User: The target is a DNA binding domain-containing protein of the excisionase family, from Bacteroidales, and the binder is a nanobody. Structures and binding effects alike come from a structure prediction model's scoring of the interface; nothing here is measured. Residues are numbered sequentially along each chain.

Target: MTNLFLQGLSLDDLSSTIKSIVADEMKNALTTLTDSLPKDTTPEYLTRKETAEMLGVSLPTLHSYVKKGYLPAHRVGEKTVRFKREDVENALNAVEPIKYRRA
Starting nanobody: QVQLQESGGGLVQAGGSLRLSCAASGSISNPFAWGWYRQAPGKEREFVAAINFLLRTKYADSVKGRFTISRDNAKNTVYLQMNSLKPEDTAVYYCAVARGGSNEFSYWGQGTQVTVSS

How is predicted binding affected by P31→L in CDR1 together with T57→P in CDR2?

Reply: Negatively, by prediction, so the starting nanobody remains the best design so far. Before the edits, P31 only grazes the target's Y70 and T57 only grazes its A94. The model doesn't settle on a trustworthy placement for the edited candidate, so its new contacts can't be read. Contacts this light don't explain the loss.

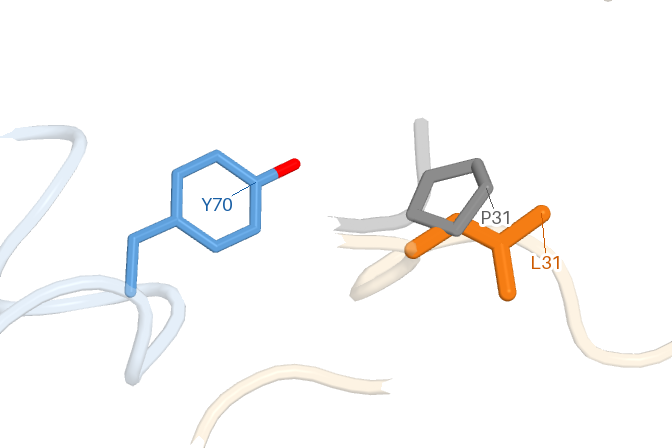
Close-up of P31→L, with the old side chain in gray, the new one in orange and the target's Y70 in blue. Throughout, dashed lines are the polar contacts of just the one model drawn; some don't hold up in repeat predictions, and the text doesn't count them.

User: Good or bad for predicted binding, on that same starting design: F53→L, L54→R and R56→N, all in CDR2?

Reply: Bad, according to the model, and the starting design stands. F53 lies against the target's Y65, Y70, L71 and A91, while its neighbor L54 covers Y65, A91 and L92. The side chain of R56 hydrogen-bonds to the backbone of L92. With all three changed, no reliable pose emerges. One likely reason is that L54→R puts a charge on a mostly greasy surface, but the three edits can't be separated.

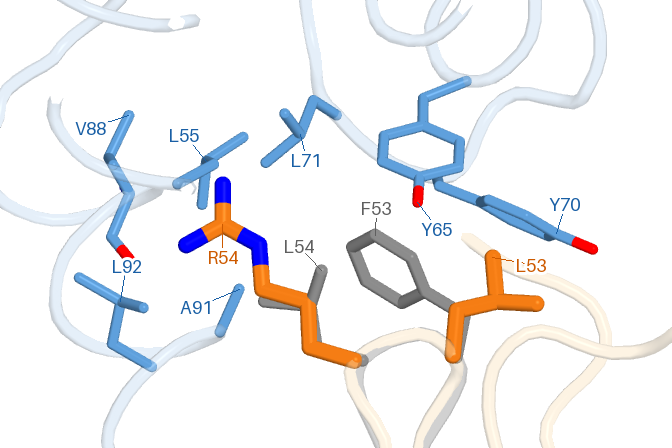
Close-up of L54→R and F53→L, the variant laid onto the earlier design's pose, with target residues L55, Y65, Y70, L71, V88, A91 and L92.

User: Suppose N30→V in CDR1, plus A50→H and R56→W in CDR2, were present. Would this become a poorer binder of the target?

Reply: Yes, a poorer one is predicted, and the starting design is kept. N30 bonds to the target's Y70 through its own backbone, A50 has no lasting contact, and R56 holds the backbone of L92. The model is unsure where the edited candidate sits. R56→W may contribute, since it trades a charged, strongly polar side chain for a bulky, mostly greasy one.

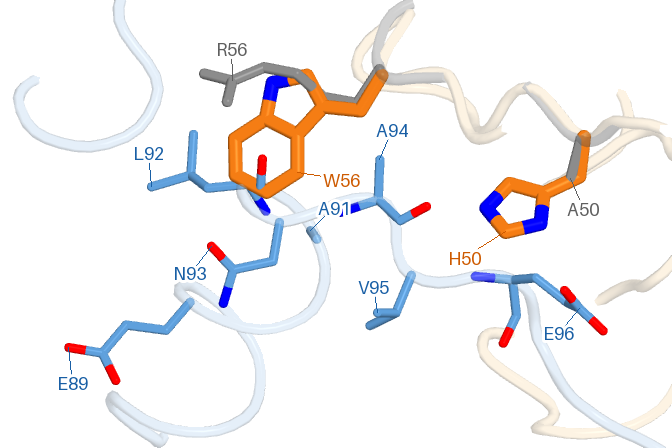
Close-up of R56→W and A50→H, the variant laid onto the earlier design's pose, with target residues E89, A91, L92, N93, A94, V95 and E96.

User: Evaluate N30→Y with F53→Y, again on the starting design: better binder, worse binder, or equivalent?

Reply: Worse binder, by prediction; nothing is carried forward. Tyrosine at 53 keeps an aromatic ring but adds a polar hydroxyl where F53 meets Y65, Y70, L71 and A91 of the target. That added polarity may be unwelcome. N30→Y adds bulk at a position whose bond to Y70 comes from the backbone, so it could equally be at fault. The new pose is too uncertain to decide.

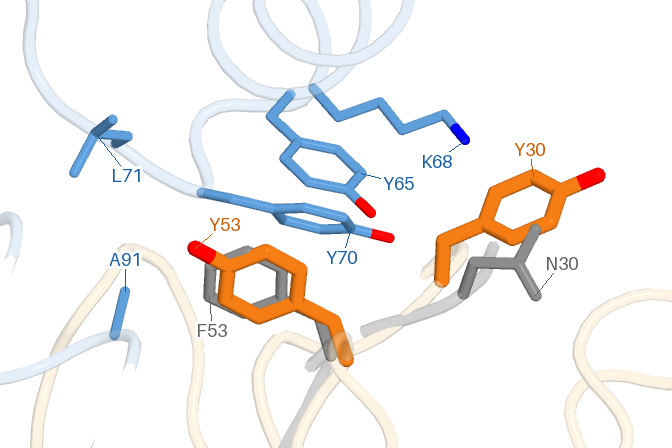
Close-up of F53→Y and N30→Y, with target residues Y65, K68, Y70, L71 and A91.

User: What consequence do A50→L in CDR2 and N103→P plus E104→Y in CDR3 have for predicted binding of the starting design?

Reply: Binding is predicted to become much stronger, and this candidate becomes the best design so far. L50 now rests on the target's A94 and E96, where A50 had no steady contact. P103 gains a backbone-to-backbone hydrogen bond with I98. Y104 gives up E104's salt bridge to K99 and lies against I98 and R101 instead. The whole pose shifts too: framework Y37 hydrogen-bonds to E96, and A98 of the binder meets P97. The larger, greasier side chains at 50 and 104 probably help, though the edits came together.

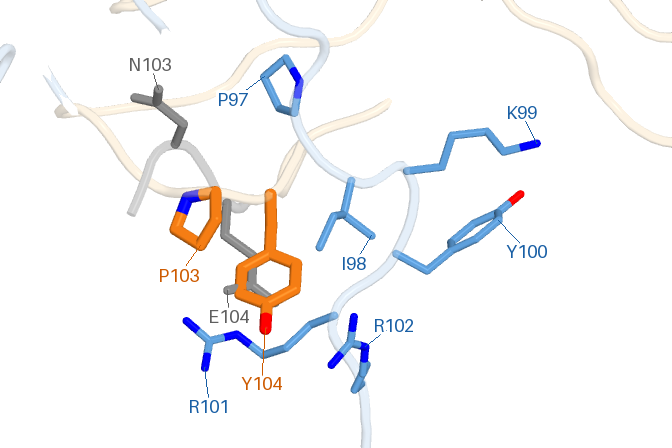
Close-up of N103→P and E104→Y, with target residues P97, I98, K99, Y100, R101 and R102.

User: From this new best design, how is predicted binding affected by F32→I in CDR1 and R56→N in CDR2?

Reply: Very negatively, in the model's view, so neither edit is kept. F32 sits on the target's Y70, and R56 bonds to the backbone of L92 while covering its side chain. Isoleucine has no aromatic ring, and asparagine is shorter than arginine and uncharged. Either loss could matter, but the candidate has no dependable pose to show which.

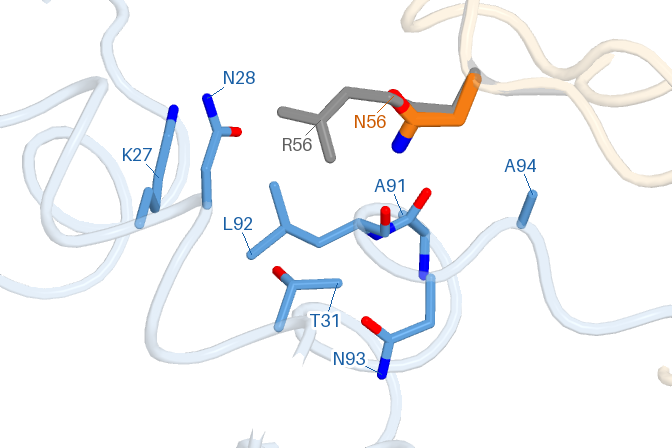
Close-up of R56→N, the variant laid onto the earlier design's pose, with target residues K27, N28, T31, A91, L92, N93 and A94.

User: Good or bad for predicted binding of the best design so far: L50→S in CDR2 with G100→D in CDR3?

Reply: Bad, and by a large margin in the predictions; the best design is unchanged. L50 rests on the target's A94 and E96, whereas G100 makes only slight contact with G69 and Y70. Serine is smaller and more polar than leucine, so it likely gives up much of that contact. The aspartate may also hurt, and the uncertain pose leaves its share open.

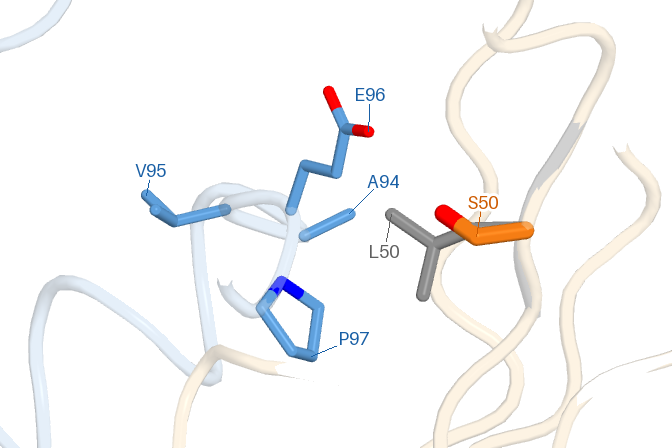
Close-up of L50→S, the variant laid onto the earlier design's pose, with target residues A94, V95, E96 and P97.

User: Suppose F32→I, F53→L and P103→W were present in the best design so far. Would it become a poorer binder?

Reply: Yes, a much poorer one is expected, and the edits are dropped. F32 covers the target's Y70, F53 reaches Y65, Y70, L71 and A91, and P103 shares a backbone-to-backbone hydrogen bond with I98. Two aromatic rings disappear from the side facing Y70, a plausible reason for the fall. The part played by tryptophan at 103 is unclear, as the model can't place this candidate with confidence.

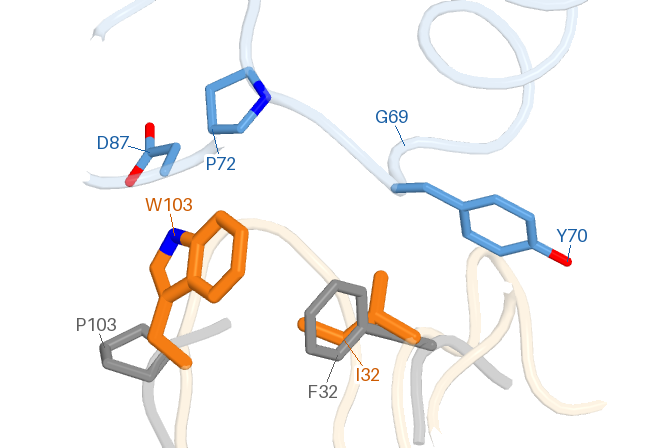
Close-up of P103→W and F32→I, the variant laid onto the earlier design's pose, with target residues G69, Y70, P72 and D87.

User: Evaluate L54→V in CDR2 with G101→W and P103→I in CDR3, on the best design so far: better, worse, or equivalent?

Reply: Much worse, by prediction, so the best design stays. Here the new contacts can be read. V54 keeps the target's Y65 and A91 but loses L92, as might be expected of a smaller side chain. W101 keeps the backbone bond to G69 and adds Y70, P72 and D87. I103 loses the backbone bond to I98 and only brushes P97 and I98, while Y104 gains K99. With gains and losses so mixed, the contacts don't account for so large a drop.

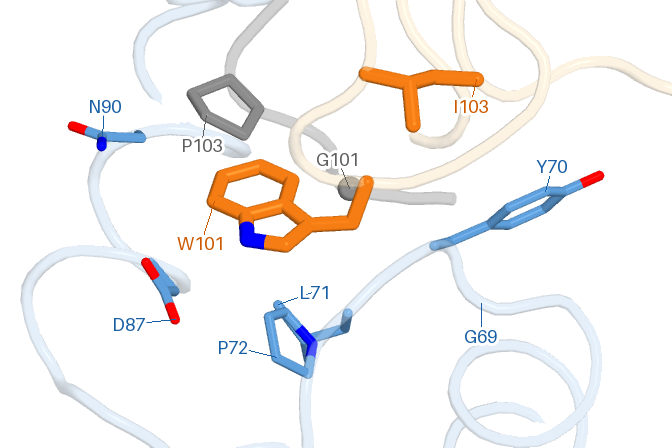
Close-up of G101→W and P103→I, with target residues G69, Y70, L71, P72, D87 and N90.

User: What consequence do P31→Y and F32→Y in CDR1, with F105→R in CDR3, have for predicted binding of the best design so far?

Reply: Binding is predicted to become much weaker, and nothing carries over. P31 only skims the target's Y70, which F32 covers more fully. F105 lies on P97 and also forms a backbone-to-backbone hydrogen bond with I98. Replacing that greasy ring with a charged arginine is a likely problem, but the two tyrosines changed as well, and the resulting pose isn't trustworthy.

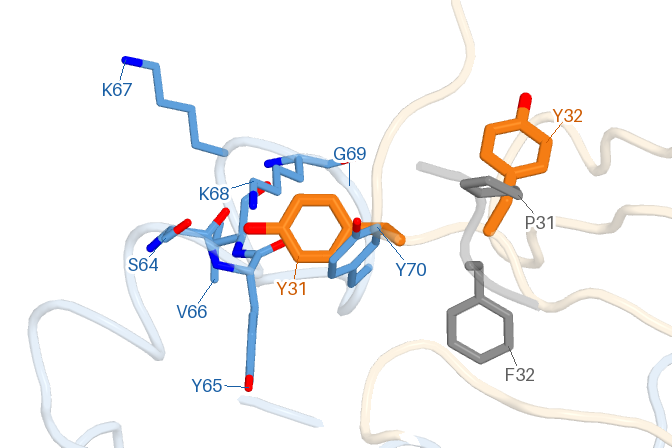
Close-up of P31→Y and F32→Y, the variant laid onto the earlier design's pose, with target residues S64, Y65, V66, K67, K68, G69 and Y70.

User: How is predicted binding of the best design so far affected by K58→M in CDR2 and G100→Y in CDR3?

Reply: Strongly negatively, the model suggests, so the best design is retained. Both original residues touch the target only lightly: K58 at A94, G100 at G69 and Y70. Tyrosine is far larger than glycine and may not fit so close to the target. That is a guess, because the edited candidate lacks a clear pose and K58 changed too.

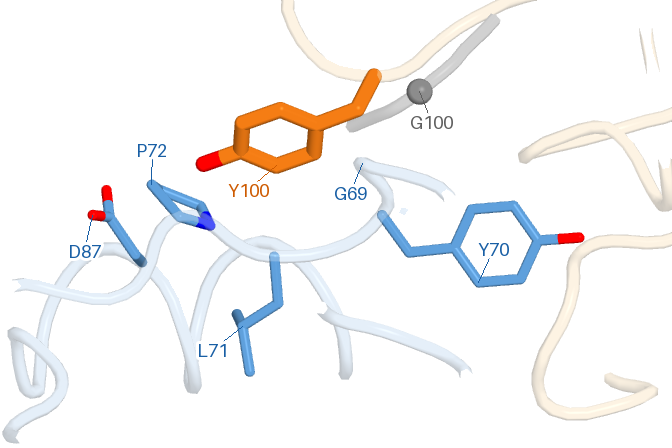
Close-up of G100→Y, with target residues G69, Y70, L71, P72 and D87.

User: Good or bad for predicted binding of the best design so far: F53→M and R56→W, both in CDR2?

Reply: Bad, with a large predicted loss, and neither is kept. Methionine is greasy but not aromatic, so it can't replace F53's ring against the target's Y65 and Y70. Tryptophan lacks the charge of R56, whose side chain holds the backbone of L92. Either change may be responsible, and the model offers no firm pose to separate them.

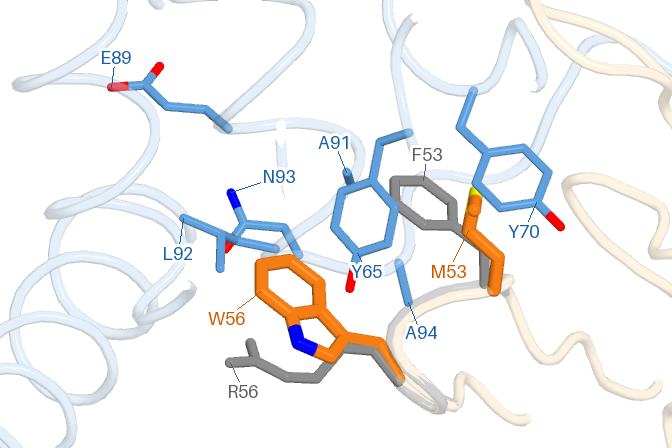
Close-up of R56→W and F53→M, the variant laid onto the earlier design's pose, with target residues Y65, Y70, E89, A91, L92, N93 and A94.

User: Suppose F53→G and R56→G were present in the best design so far. Would it become a poorer binder?

Reply: Yes, much poorer, by prediction, and the best design holds its place. Glycine has no side chain beyond a hydrogen. The pair therefore removes F53's cover over the target's Y65, Y70, L71 and A91, along with R56's bond to the backbone of L92. Losing both probably explains the result, although the new pose is itself uncertain.

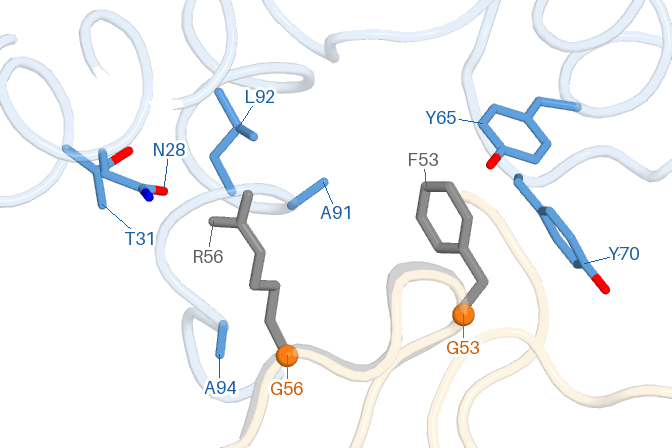
Close-up of F53→G and R56→G, the variant laid onto the earlier design's pose, with target residues N28, T31, Y65, Y70, A91, L92 and A94.

User: Evaluate T57→I in CDR2 with G101→R in CDR3, on the best design so far: better, worse, or equivalent?

Reply: Better binder, by prediction, and this candidate becomes the best design so far. G101 had offered a backbone-to-backbone bond to the target's G69. R101 instead lies on Y70 and P72 and forms salt bridges with D87 and E96. A positive charge facing two acids is a plausible source of the gain. I57 grazes A94 just as T57 did, though its contribution isn't isolated. Elsewhere, F32 gains E96, A33 gains P97, and F47 trades E96 for I98, while Y37 loses its bond to E96 and A98 leaves P97.

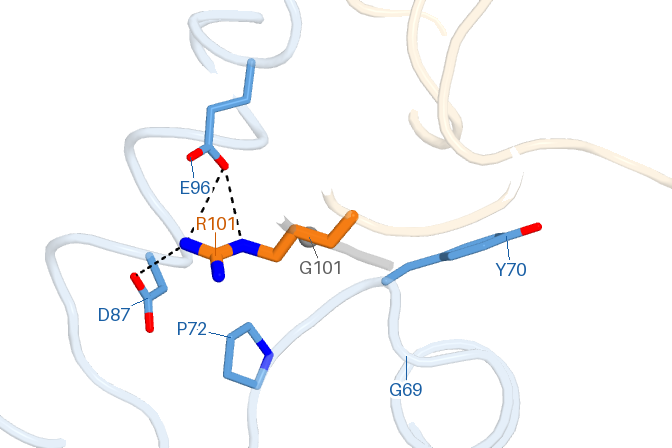
Close-up of G101→R, with target residues G69, Y70, P72, D87 and E96.

User: What consequence do N52→F in CDR2 and R101→K in CDR3 have for predicted binding of this new best design?

Reply: Binding is predicted to become much weaker, so both edits are left behind. The side chain of N52 hydrogen-bonds to the backbone of the target's A91, which phenylalanine's side chain cannot do. Lysine keeps the positive charge that R101 presents to D87 and E96, so lost charge isn't the explanation. The N52 edit looks the likelier culprit, but no solid pose confirms it.

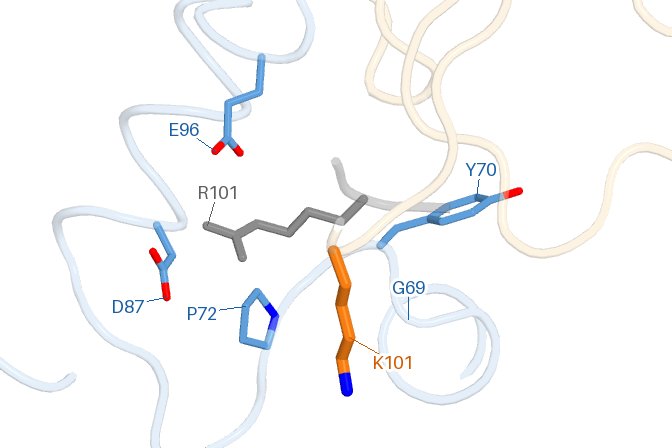
Close-up of R101→K, the variant laid onto the earlier design's pose, with target residues G69, Y70, P72, D87 and E96.

User: How is predicted binding of the best design so far affected by F32→W in CDR1, F53→H in CDR2 and R99→A in CDR3?

Reply: Very negatively, by prediction, and the best design is unchanged. F32 now touches the target's Y70, E96 and P97, F53 covers Y65, Y70 and A91, and R99 barely meets Y70. Histidine is more polar than phenylalanine, which may suit that greasy surface poorly. Tryptophan is aromatic but larger, so size could also count at 32. The model's placement is too vague to apportion blame.

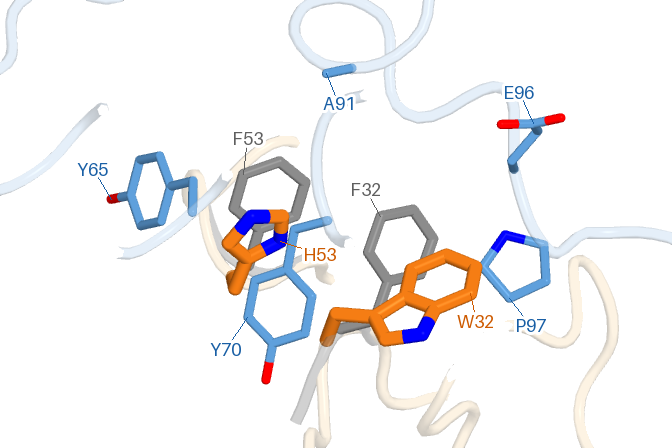
Close-up of F53→H and F32→W, the variant laid onto the earlier design's pose, with target residues Y65, Y70, A91, E96 and P97.

User: Good or bad for predicted binding of the best design so far: F32→L in CDR1 with F53→K in CDR2?

Reply: Bad, and heavily so in the model, so neither goes forward. Leucine stays greasy at 32 but loses the ring that meets the target's Y70, E96 and P97. Lysine brings a charge to the spot where F53 covers Y65, Y70 and A91, probably the harsher change. Without a dependable pose, that ranking remains an inference.

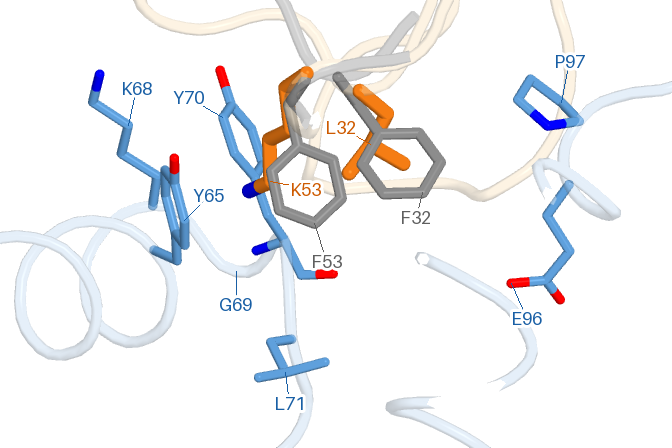
Close-up of F32→L and F53→K, the variant laid onto the earlier design's pose, with target residues Y65, K68, G69, Y70, L71, E96 and P97.

User: Suppose S29→N in CDR1 and P103→D in CDR3 were present in the best design so far. Would it become a poorer binder?

Reply: No, about as good as before, by prediction; with no clear gain, the best design stays as it is. N29 still brushes the target's Y70 but no longer K68. D103 loses P103's backbone bond to K99 and only grazes P97. Meanwhile Y37 bonds to E96, F47 swaps I98 for E96, and R56 adds A94, while F32 leaves E96 and A33 leaves P97. These gains and losses may roughly cancel.

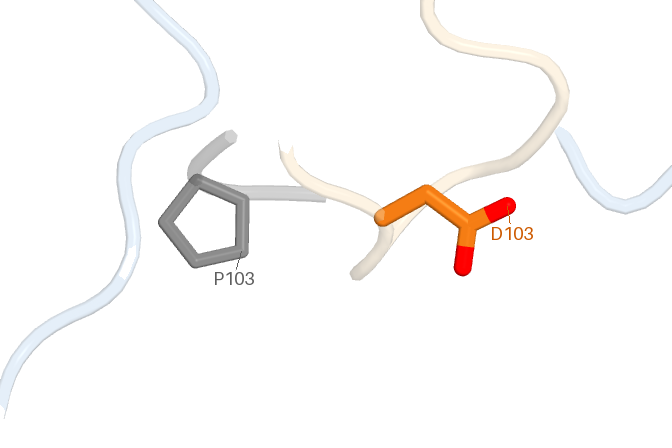
Close-up of P103→D, the old binder laid onto the new pose, with no target residue close enough to be drawn.

User: Evaluate L55→G in CDR2 with Y104→A in CDR3, on the best design so far: better, worse, or equivalent?

Reply: Better binder, by prediction, and it becomes the best design so far. Y104 lay against the target's K99, Y100 and R101, whereas the much smaller A104 rests on P97. Position 55 has no steady contact before or after. Y37 now bonds to E96, L50 gains E96, and F47 moves from I98 to E96, while F32 loses E96 and A33 loses P97. Closer engagement of E96 by several residues may help, but the contacts don't show which edit matters.

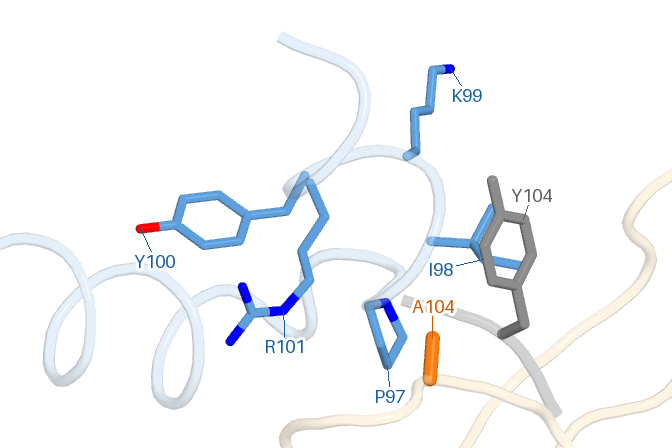
Close-up of Y104→A, with target residues P97, I98, K99, Y100 and R101.

User: Which design is the overall best, then?

Reply: That last candidate. It is predicted to bind far better than the starting nanobody, with moderate confidence in its interface. It carries A50→L, L55→G, T57→I, G101→R, N103→P and E104→A.

Final nanobody: QVQLQESGGGLVQAGGSLRLSCAASGSISNPFAWGWYRQAPGKEREFVALINFLGRIKYADSVKGRFTISRDNAKNTVYLQMNSLKPEDTAVYYCAVARGRSPAFSYWGQGTQVTVSS

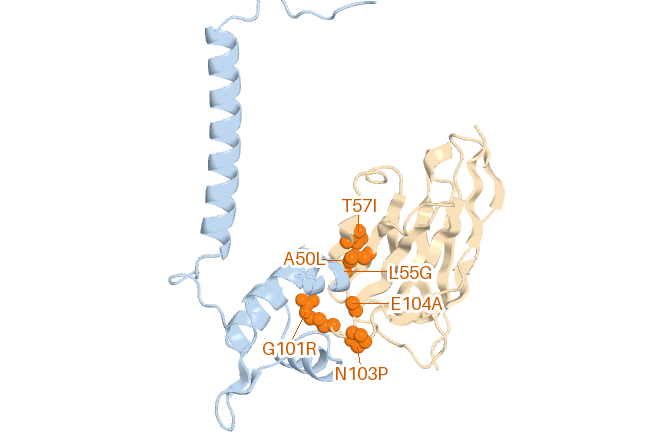
The whole final complex, with the target in pale blue, the binder in pale orange and the side chains that differ from the start as orange spheres.

User: What does this target want from a binder?

Reply: The predictions favor a greasy, aromatic core with a few well-placed polar groups. F53 and L54 cover the target's Y65, Y70, A91 and L92, and F32 sits on Y70 and P97. Every replacement tried at these three positions came out worse, including other aromatics at 32 and 53, though always alongside other edits. Keep phenylalanine at 32 and 53 and leucine at 54, and avoid charge there.

Around that core, N52 and R56 use their side chains to hold the backbones of A91 and L92, and no substitute tried at either was favored. L50, a medium-sized greasy residue, suits A94 and E96 better than serine appears to. R101 suits the acidic D87; lysine there fared badly, but alongside N52→F. F105 belongs against P97, where arginine looks risky.

Some positions are more forgiving. At 104, alanine appears in the best design, so a large side chain isn't required. At 103, aspartate with S29→N was about neutral. N30 contacts Y70 through its backbone, yet neither valine nor tyrosine was favored there. Bulk or charge at G100 is best avoided, with the caution that each was tried only in combination.